# A nanobody against a Streptomyces carbohydrate-binding protein

This site poses a problem of mixed chemistry: arginines and lysines lie beside isoleucine, valine and proline on a patch of strands and loops. Burying nonpolar surface is favorable, but burying a charge without a partner is costly. The target is a carbohydrate-binding protein from an unclassified Streptomyces, possibly just one domain of it, and the binder is a 117-residue nanobody. All structures and binding outcomes here come from computed predictions, not measurements.

Target sequence: MRLYADGPDAAGTLQAELATDVLGTTRGDAATGLLGSGDRFGFRRVQFGAGADRMTVRVAAPGRGVTGALQVRLDSPKGRIVGVLPVQATGGADTWQEQSAKLPHTVTGSHDVYVVAAGGARTAAVDWLTFGR

Starting nanobody: QVQLVESGGGLVQSGDSLRLSCTASGRDFSLLLLGWYRQAPGKRRELVADIDPDGNTYYADSVKGRFTISRDNTKDTVYLQMNSLKPEDTAVYYCNAIDLWKQKDYWGKGTQVTVSS

Predicted complex (target, then binder):
Amino acid sequence: MRLYADGPDAAGTLQAELATDVLGTTRGDAATGLLGSGDRFGFRRVQFGAGADRMTVRVAAPGRGVTGALQVRLDSPKGRIVGVLPVQATGGADTWQEQSAKLPHTVTGSHDVYVVAAGGARTAAVDWLTFGR
Amino acid sequence: QVQLVESGGGLVQSGDSLRLSCTASGRDFSLLLLGWYRQAPGKRRELVADIDPDGNTYYADSVKGRFTISRDNTKDTVYLQMNSLKPEDTAVYYCNAIDLWKQKDYWGKGTQVTVSS
Repeated sequence: MRLYADGPDAAGTLQAELATDVLGTTRGDAATGLLGSGDRFGFRRVQFGAGADRMTVRVAAPGRGVTGALQVRLDSPKGRIVGVLPVQATGGADTWQEQSAKLPHTVTGSHDVYVVAAGGARTAAVDWLTFGR
Repeated sequence: QVQLVESGGGLVQSGDSLRLSCTASGRDFSLLLLGWYRQAPGKRRELVADIDPDGNTYYADSVKGRFTISRDNTKDTVYLQMNSLKPEDTAVYYCNAIDLWKQKDYWGKGTQVTVSS
């Protein structure tokens, strides 16, 4: 039996507009606004189960080249970094792509998950993310 | 390119302490995710502890409360303080460094730790 406090499955789609901890702008019910350095969103008690070693993020990033990074941190907004996605520009704030990064160590169990923008003033807007193998 | 050199392994008795050191060269040490893995004969290499650029740590359940990872960015060195050692801790211990932006990892050659009863 699951505990009532359990959160979403990491292998499912974690919709950014449904995040429970947000610092920065959200774009209604579809996606965040463009996240700058220090902006974040998070989910409580994400269930990683037997493990995830990859993440995929659906992003829109205007500009050129690498626009910044999305750090995935556990258990607090300044918590342990378990993954980093260097975001490639997608050609516009409404041009969406899935971009992926490896998690250097398999993440297991239950964790609060925070996605924190770093290294750019306009890193990306985020629709969703998912974790897998 | 990063090169990693471990030191501090050896033969000790159950209950003893050892401190492993790993010195890195070649890249900005302060930006790396640093860790210690171990591999006992016939077993898979397993993560023992790691420490990120912000100083956040992770420990495997089997070593929590007994082992402490730390980093000294001025000496480009990561340490593993191993207290209350048990025969089960016997393994080759490997230093690991990960450049998260480039998605590259680097490994030392390992240092043997043997804990007798």

Numbering runs sequentially along each chain and follows no antibody scheme. At the start, the binder's CDR2 faces target R73 and K78 to I81, its framework Y37 and L47 meet target H105, and its CDR3 covers target V84 and P104. Each design is made from the best one so far, the incumbent, and compared with it.

## The CDR2 edge and the flanks of CDR3

With the CDR2 change D54N, predicted binding suffers badly. Binder D54 forms a salt bridge with target R73, whereas the variant cannot be placed reliably on the target. Asparagine keeps the size of aspartate but drops its charge, so the charge is probably what matters. The starting design remains the incumbent.

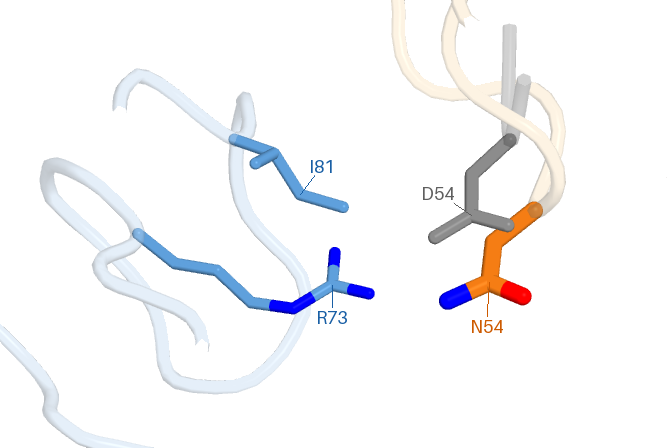
D54N near target R73 and I81, with the old side chain gray, the new one orange and target residues blue. Each close-up shows one of several predicted models, with close polar atoms joined by dashes; the discussion ignores those that don't recur across predictions.

The Y58F/I98Y design's affinity is estimated to be much higher than the incumbent's. Binder position 58 lies against target R80 with or without its hydroxyl. In CDR3, I98 touches only target P104, while Y98 also reaches K102. Elsewhere, binder D105 gains a salt bridge to target K102, Q103 meets target A101, and D50 settles against target H105. The tyrosine ring may support the lysine's aliphatic stem, though this design cannot separate the two changes. Both are carried forward.

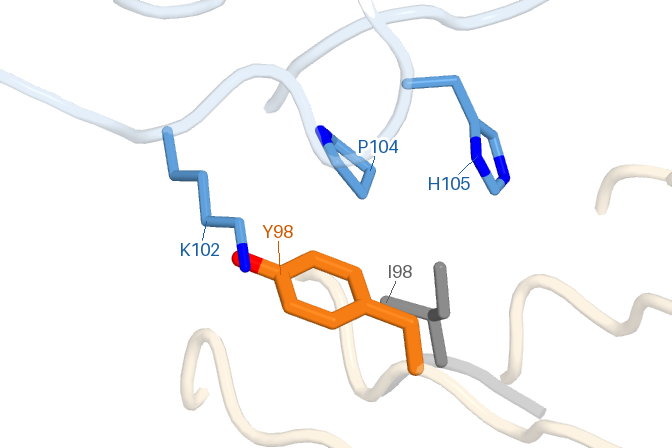
I98Y beside target K102, P104 and H105.

With D105L installed, the nanobody is expected to be a weaker binder. Leucine cannot replace the salt bridge to target K102 and finds no lasting contact of its own. Binder Y98 also loses K102, suggesting that the aspartate holds the lysine against the ring in this pose. The change is dropped.

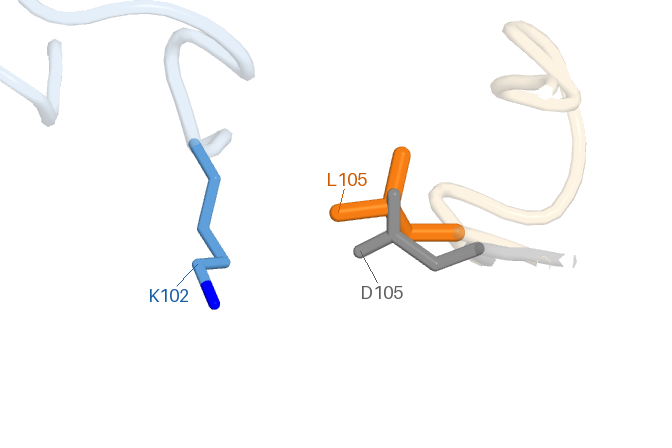
D105L beside target K102.

As for Y98M, modelled binding falls steeply. Binder Y98 rests on target K102 and P104, and the methionine variant has no dependable pose. A flexible chain may be a poor substitute for a flat ring here, so the tyrosine stays.

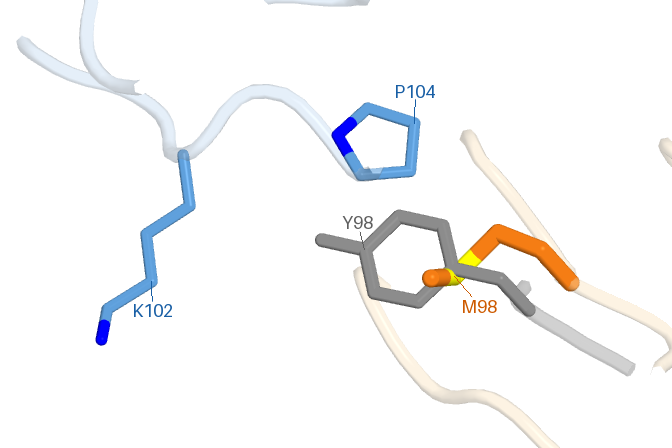
Y98M beside target K102 and P104.

## The CDR loops along the target's strands

The affinity of D52Y/T57D/W101L is estimated to be far below the incumbent's. Binder Y52 leans on target I81 but gives up the backbone hydrogen bond that D52 makes there. T57 only grazes target R80, and D57 has no stable partner. In CDR3, W101 spreads over target V66, G68, A69 and P86, of which the smaller leucine keeps only P86. Binder N56 trades its contacts with target K78 and G79 for a hydrogen bond to the I81 backbone, and Y37 loses its hydrogen bond to target H105. The damage could come from either loop, and none of the changes is kept.

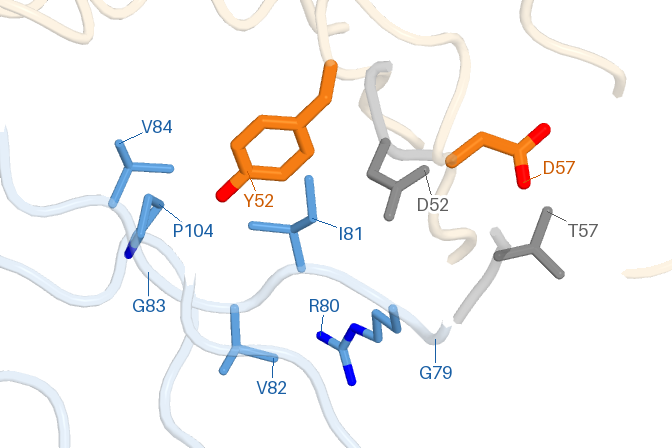
D52Y and T57D beside the target stretch G79 to V84 and P104.

Carrying D28T/Y98I, the nanobody is predicted to be a much poorer binder. Position 28, in CDR1, has no consistent target contact as either residue. Going back to I98 keeps target P104 but loses K102, along with binder D105's salt bridge and D50's packing on target H105. Binder L100 picks up P104, evidently without compensating. This points to Y98 as the likelier source of the earlier gain, although D28T prevents a clean test. The incumbent stands.

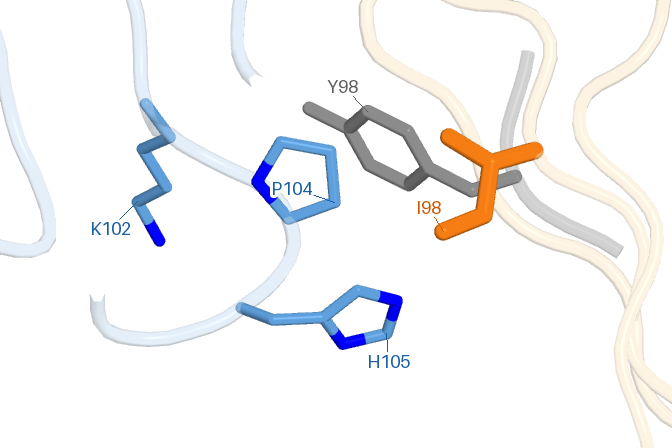
Y98I beside target K102, P104 and H105.

For D50A/N56F/Y98F, computed binding drops sharply, and no trustworthy pose emerges. In the incumbent, binder D50 forms a salt bridge with target R80 and a hydrogen bond with H105, while N56 hydrogen-bonds to the backbone of target K78 and G79. Neither alanine nor phenylalanine can make these bonds, and Y98F removes a hydroxyl as well. Lost polar contacts are a plausible cause, but no single change can be blamed. All are discarded.

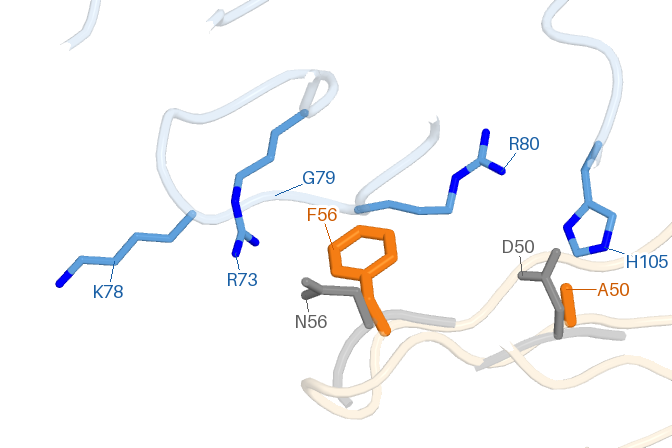
N56F and D50A among target R73, K78, G79, R80 and H105.

The D50Y/Y98R design's estimated affinity is far lower than the incumbent's, and its placement is uncertain. Tyrosine at binder position 50 removes the countercharge to target R80 and adds bulk, while arginine at 98 would bring positive charge close to target K102. Either could be disruptive, and neither is retained.

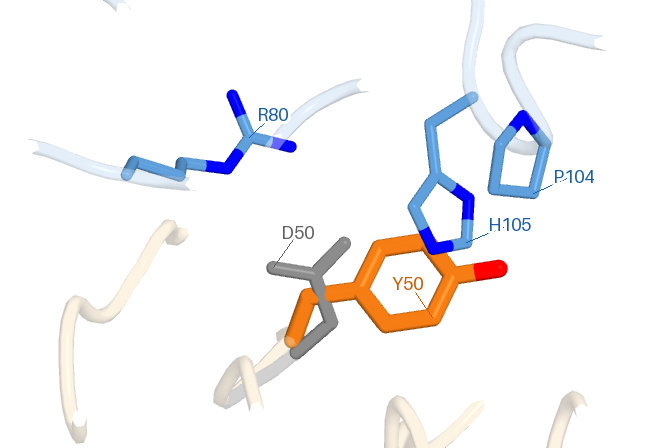
D50Y overlaid on the incumbent's pose, with target R80, P104 and H105.

## The nonpolar patch around target I81 and P104

With L100F in place, the nanobody is expected to be a better binder. In the incumbent, this CDR3 leucine touches only target V84. Phenylalanine extends across target I81, G83, V84 and P104. Glycine has no side chain, so G83 probably leaves room for a ring to lie flat among its nonpolar neighbors. This design becomes the incumbent.

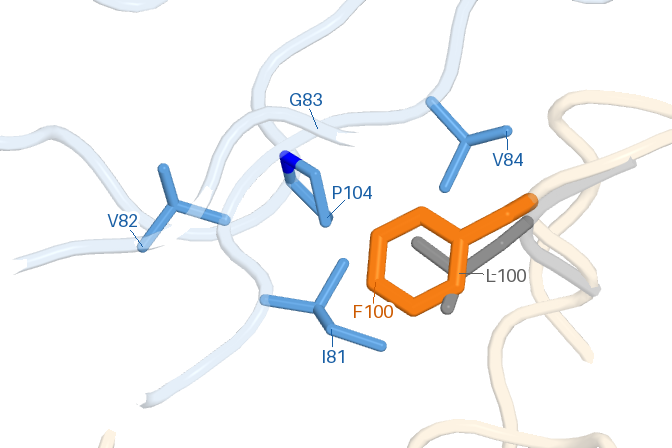
L100F over target I81, V82, G83, V84 and P104.

In the case of P53F/Y98V/D105L, predicted binding improves, and the pose shifts. Binder F53 presses on target I81, which proline only brushes. V98 keeps target P104 and releases K102, while L105 exchanges the K102 salt bridge for packing on target P104 and H105. Binder L33 moves from target P104 to I81, L47 moves from target H105 to R80, and Y37 gains a hydrogen bond to R80. Binder D52 loses its bond to the target I81 backbone and now pairs with R73.

D105L alone is unfavorable in the earlier pose, as are the other designs that replace Y98. The likely difference is that leucine now has a surface to cover, so the arrangement around target K102 becomes dispensable. No one change can be credited, and all three go forward.

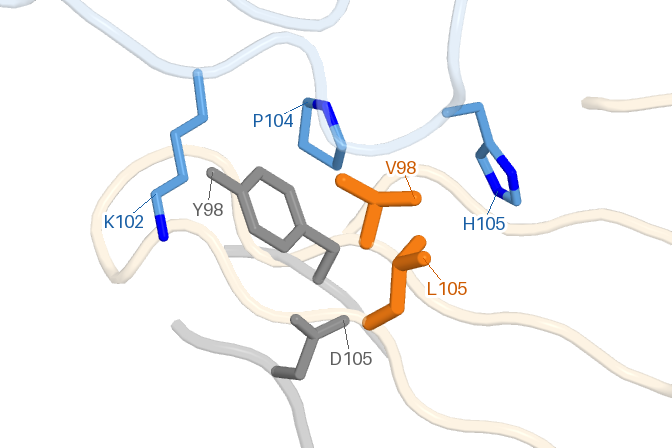
Y98V and D105L beside target K102, P104 and H105.

The estimated affinity of F53Y/F100I falls well short of the incumbent's, with no reliable pose. Binder F53 sits on target I81, where an added hydroxyl may lack a partner. F100 now spans target I81 to V84 plus P104, an area that a shorter, branched isoleucine is unlikely to cover. Both phenylalanines stay.

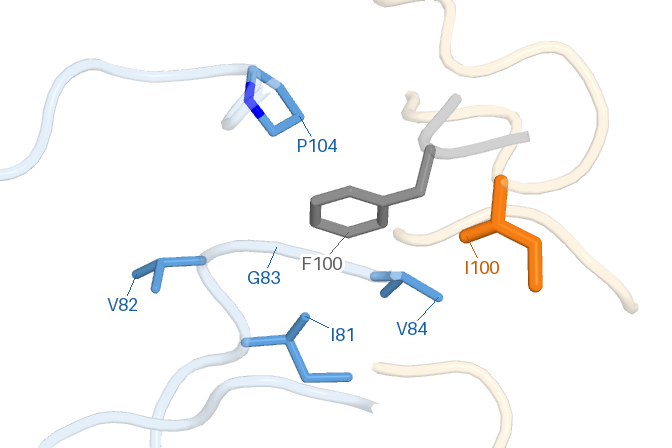
F100I over target I81 to V84 and P104.

With F58L/N96Q/F100R installed, the nanobody is predicted to be a far inferior binder, and its position is unresolved. Binder F58 loses the ring that lies on target R80, and lengthening N96 may spoil its hydrogen bond to target H105. Arginine at 100 would put a charge on the nonpolar patch. Their separate effects are unknown, and the incumbent is kept.

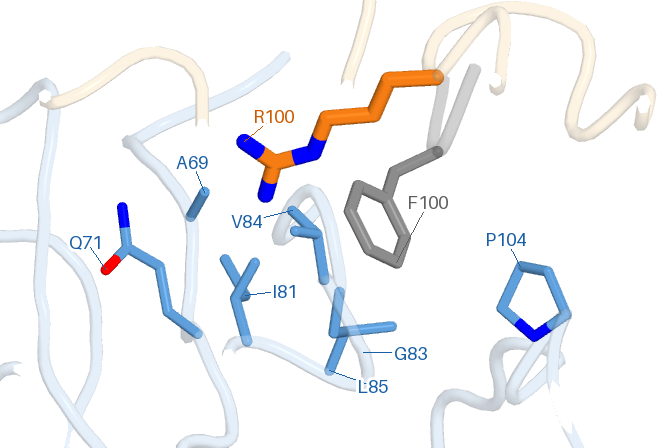
F100R overlaid on the incumbent's pose, with target A69, Q71, I81, G83, V84, L85 and P104.

## The basic residues around the patch

Under D52N/N56T/V98A, modelled binding suffers heavily, and no convincing complex forms. Binder D52 loses the charge that pairs with target R73, and alanine at 98 offers less surface to target P104. N56 makes only glancing contact with target R73 and K78 in this pose, making it the less likely culprit. The design is set aside.

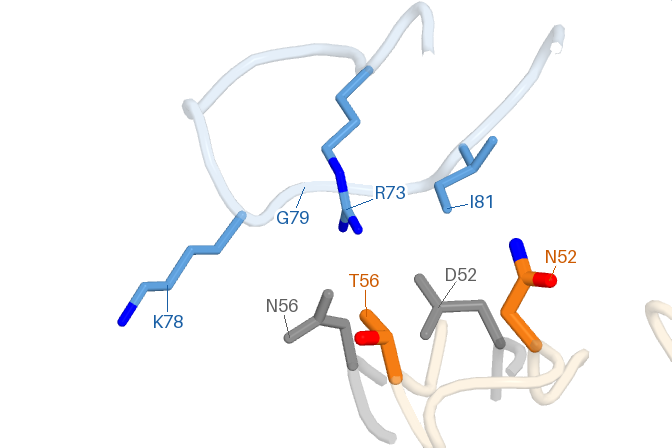
D52N and N56T near target R73, K78, G79 and I81.

The D50Q/D52M/F100E design's affinity is estimated to be much lower than the incumbent's, again without a credible pose. The CDR2 changes remove the binder's acids facing target R80 and R73. Glutamate at 100 adds an acid, but over nonpolar residues, where shedding water is probably costly. The incumbent holds.

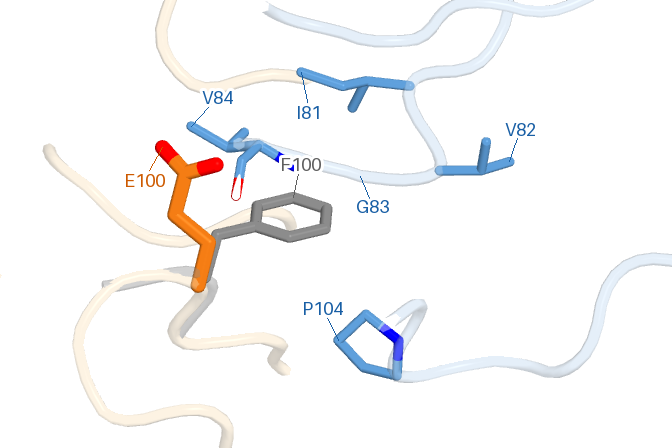
F100E overlaid on the incumbent's pose, with target I81 to V84 and P104.

With F58Y/Q103N/L105Q, the nanobody is expected to be a much weaker binder, and it cannot be docked with confidence. Binder Q103 lies against target K102 and hydrogen-bonds to its backbone, which the shorter asparagine may not reach. Glutamine at 105 puts a polar group where leucine covers target P104 and H105. F58Y restores the starting residue beside target R80, with an effect that cannot be separated from the others. These changes are not kept.

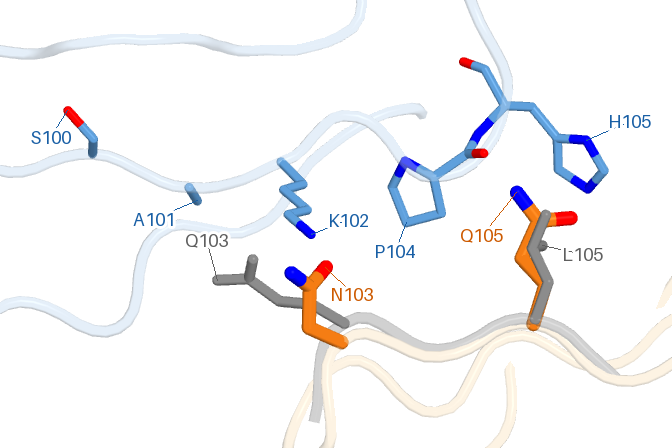
Q103N and L105Q overlaid on the incumbent's pose, with target S100, A101, K102, P104 and H105.

## The whole interface

The best design overall differs from the start by P53F/Y58F/I98V/L100F/D105L. It is predicted to bind far better than the starting nanobody, and its interface is modelled with confidence.

Final nanobody: QVQLVESGGGLVQSGDSLRLSCTASGRDFSLLLLGWYRQAPGKRRELVADIDFDGNTFYADSVKGRFTISRDNTKDTVYLQMNSLKPEDTAVYYCNAVDFWKQKLYWGKGTQVTVSS

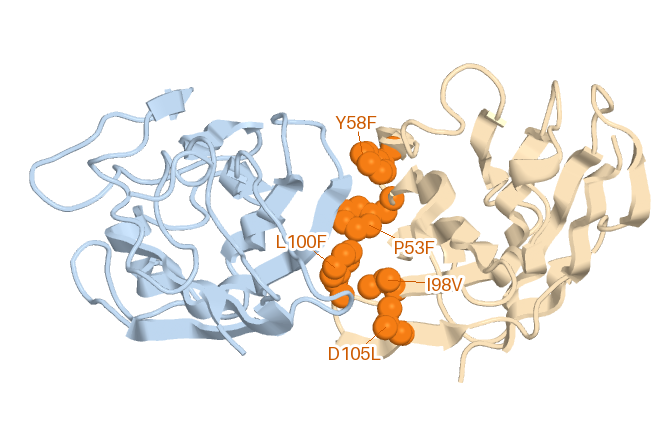
The final complex, with the target pale blue, the binder pale orange and side chains that differ from the start as orange spheres.

The predictions favor a nonpolar center with acids along its edge. The binder needs a broad ring at 100 over target I81 to V84 and P104, and an aspartate at 54 facing target R73, the two preferences best supported by single changes. Evidence from combined changes favors keeping binder D50 against target R80, D52 against R73, F53 on I81 and F58 on R80. Binder Y37, N96, W101 and Q103 complete the interface at target R80, H105, P86 and K102.

Binder positions 98 and 105 are best chosen together: Y98 with D105 engages target K102 in the earlier pose, while V98 with L105 covers target P104 and H105 in the shifted one. The predictions argue against neutralizing the CDR2 acids, shrinking or charging the side chain at 100, and giving up a salt bridge with no new contact to replace it.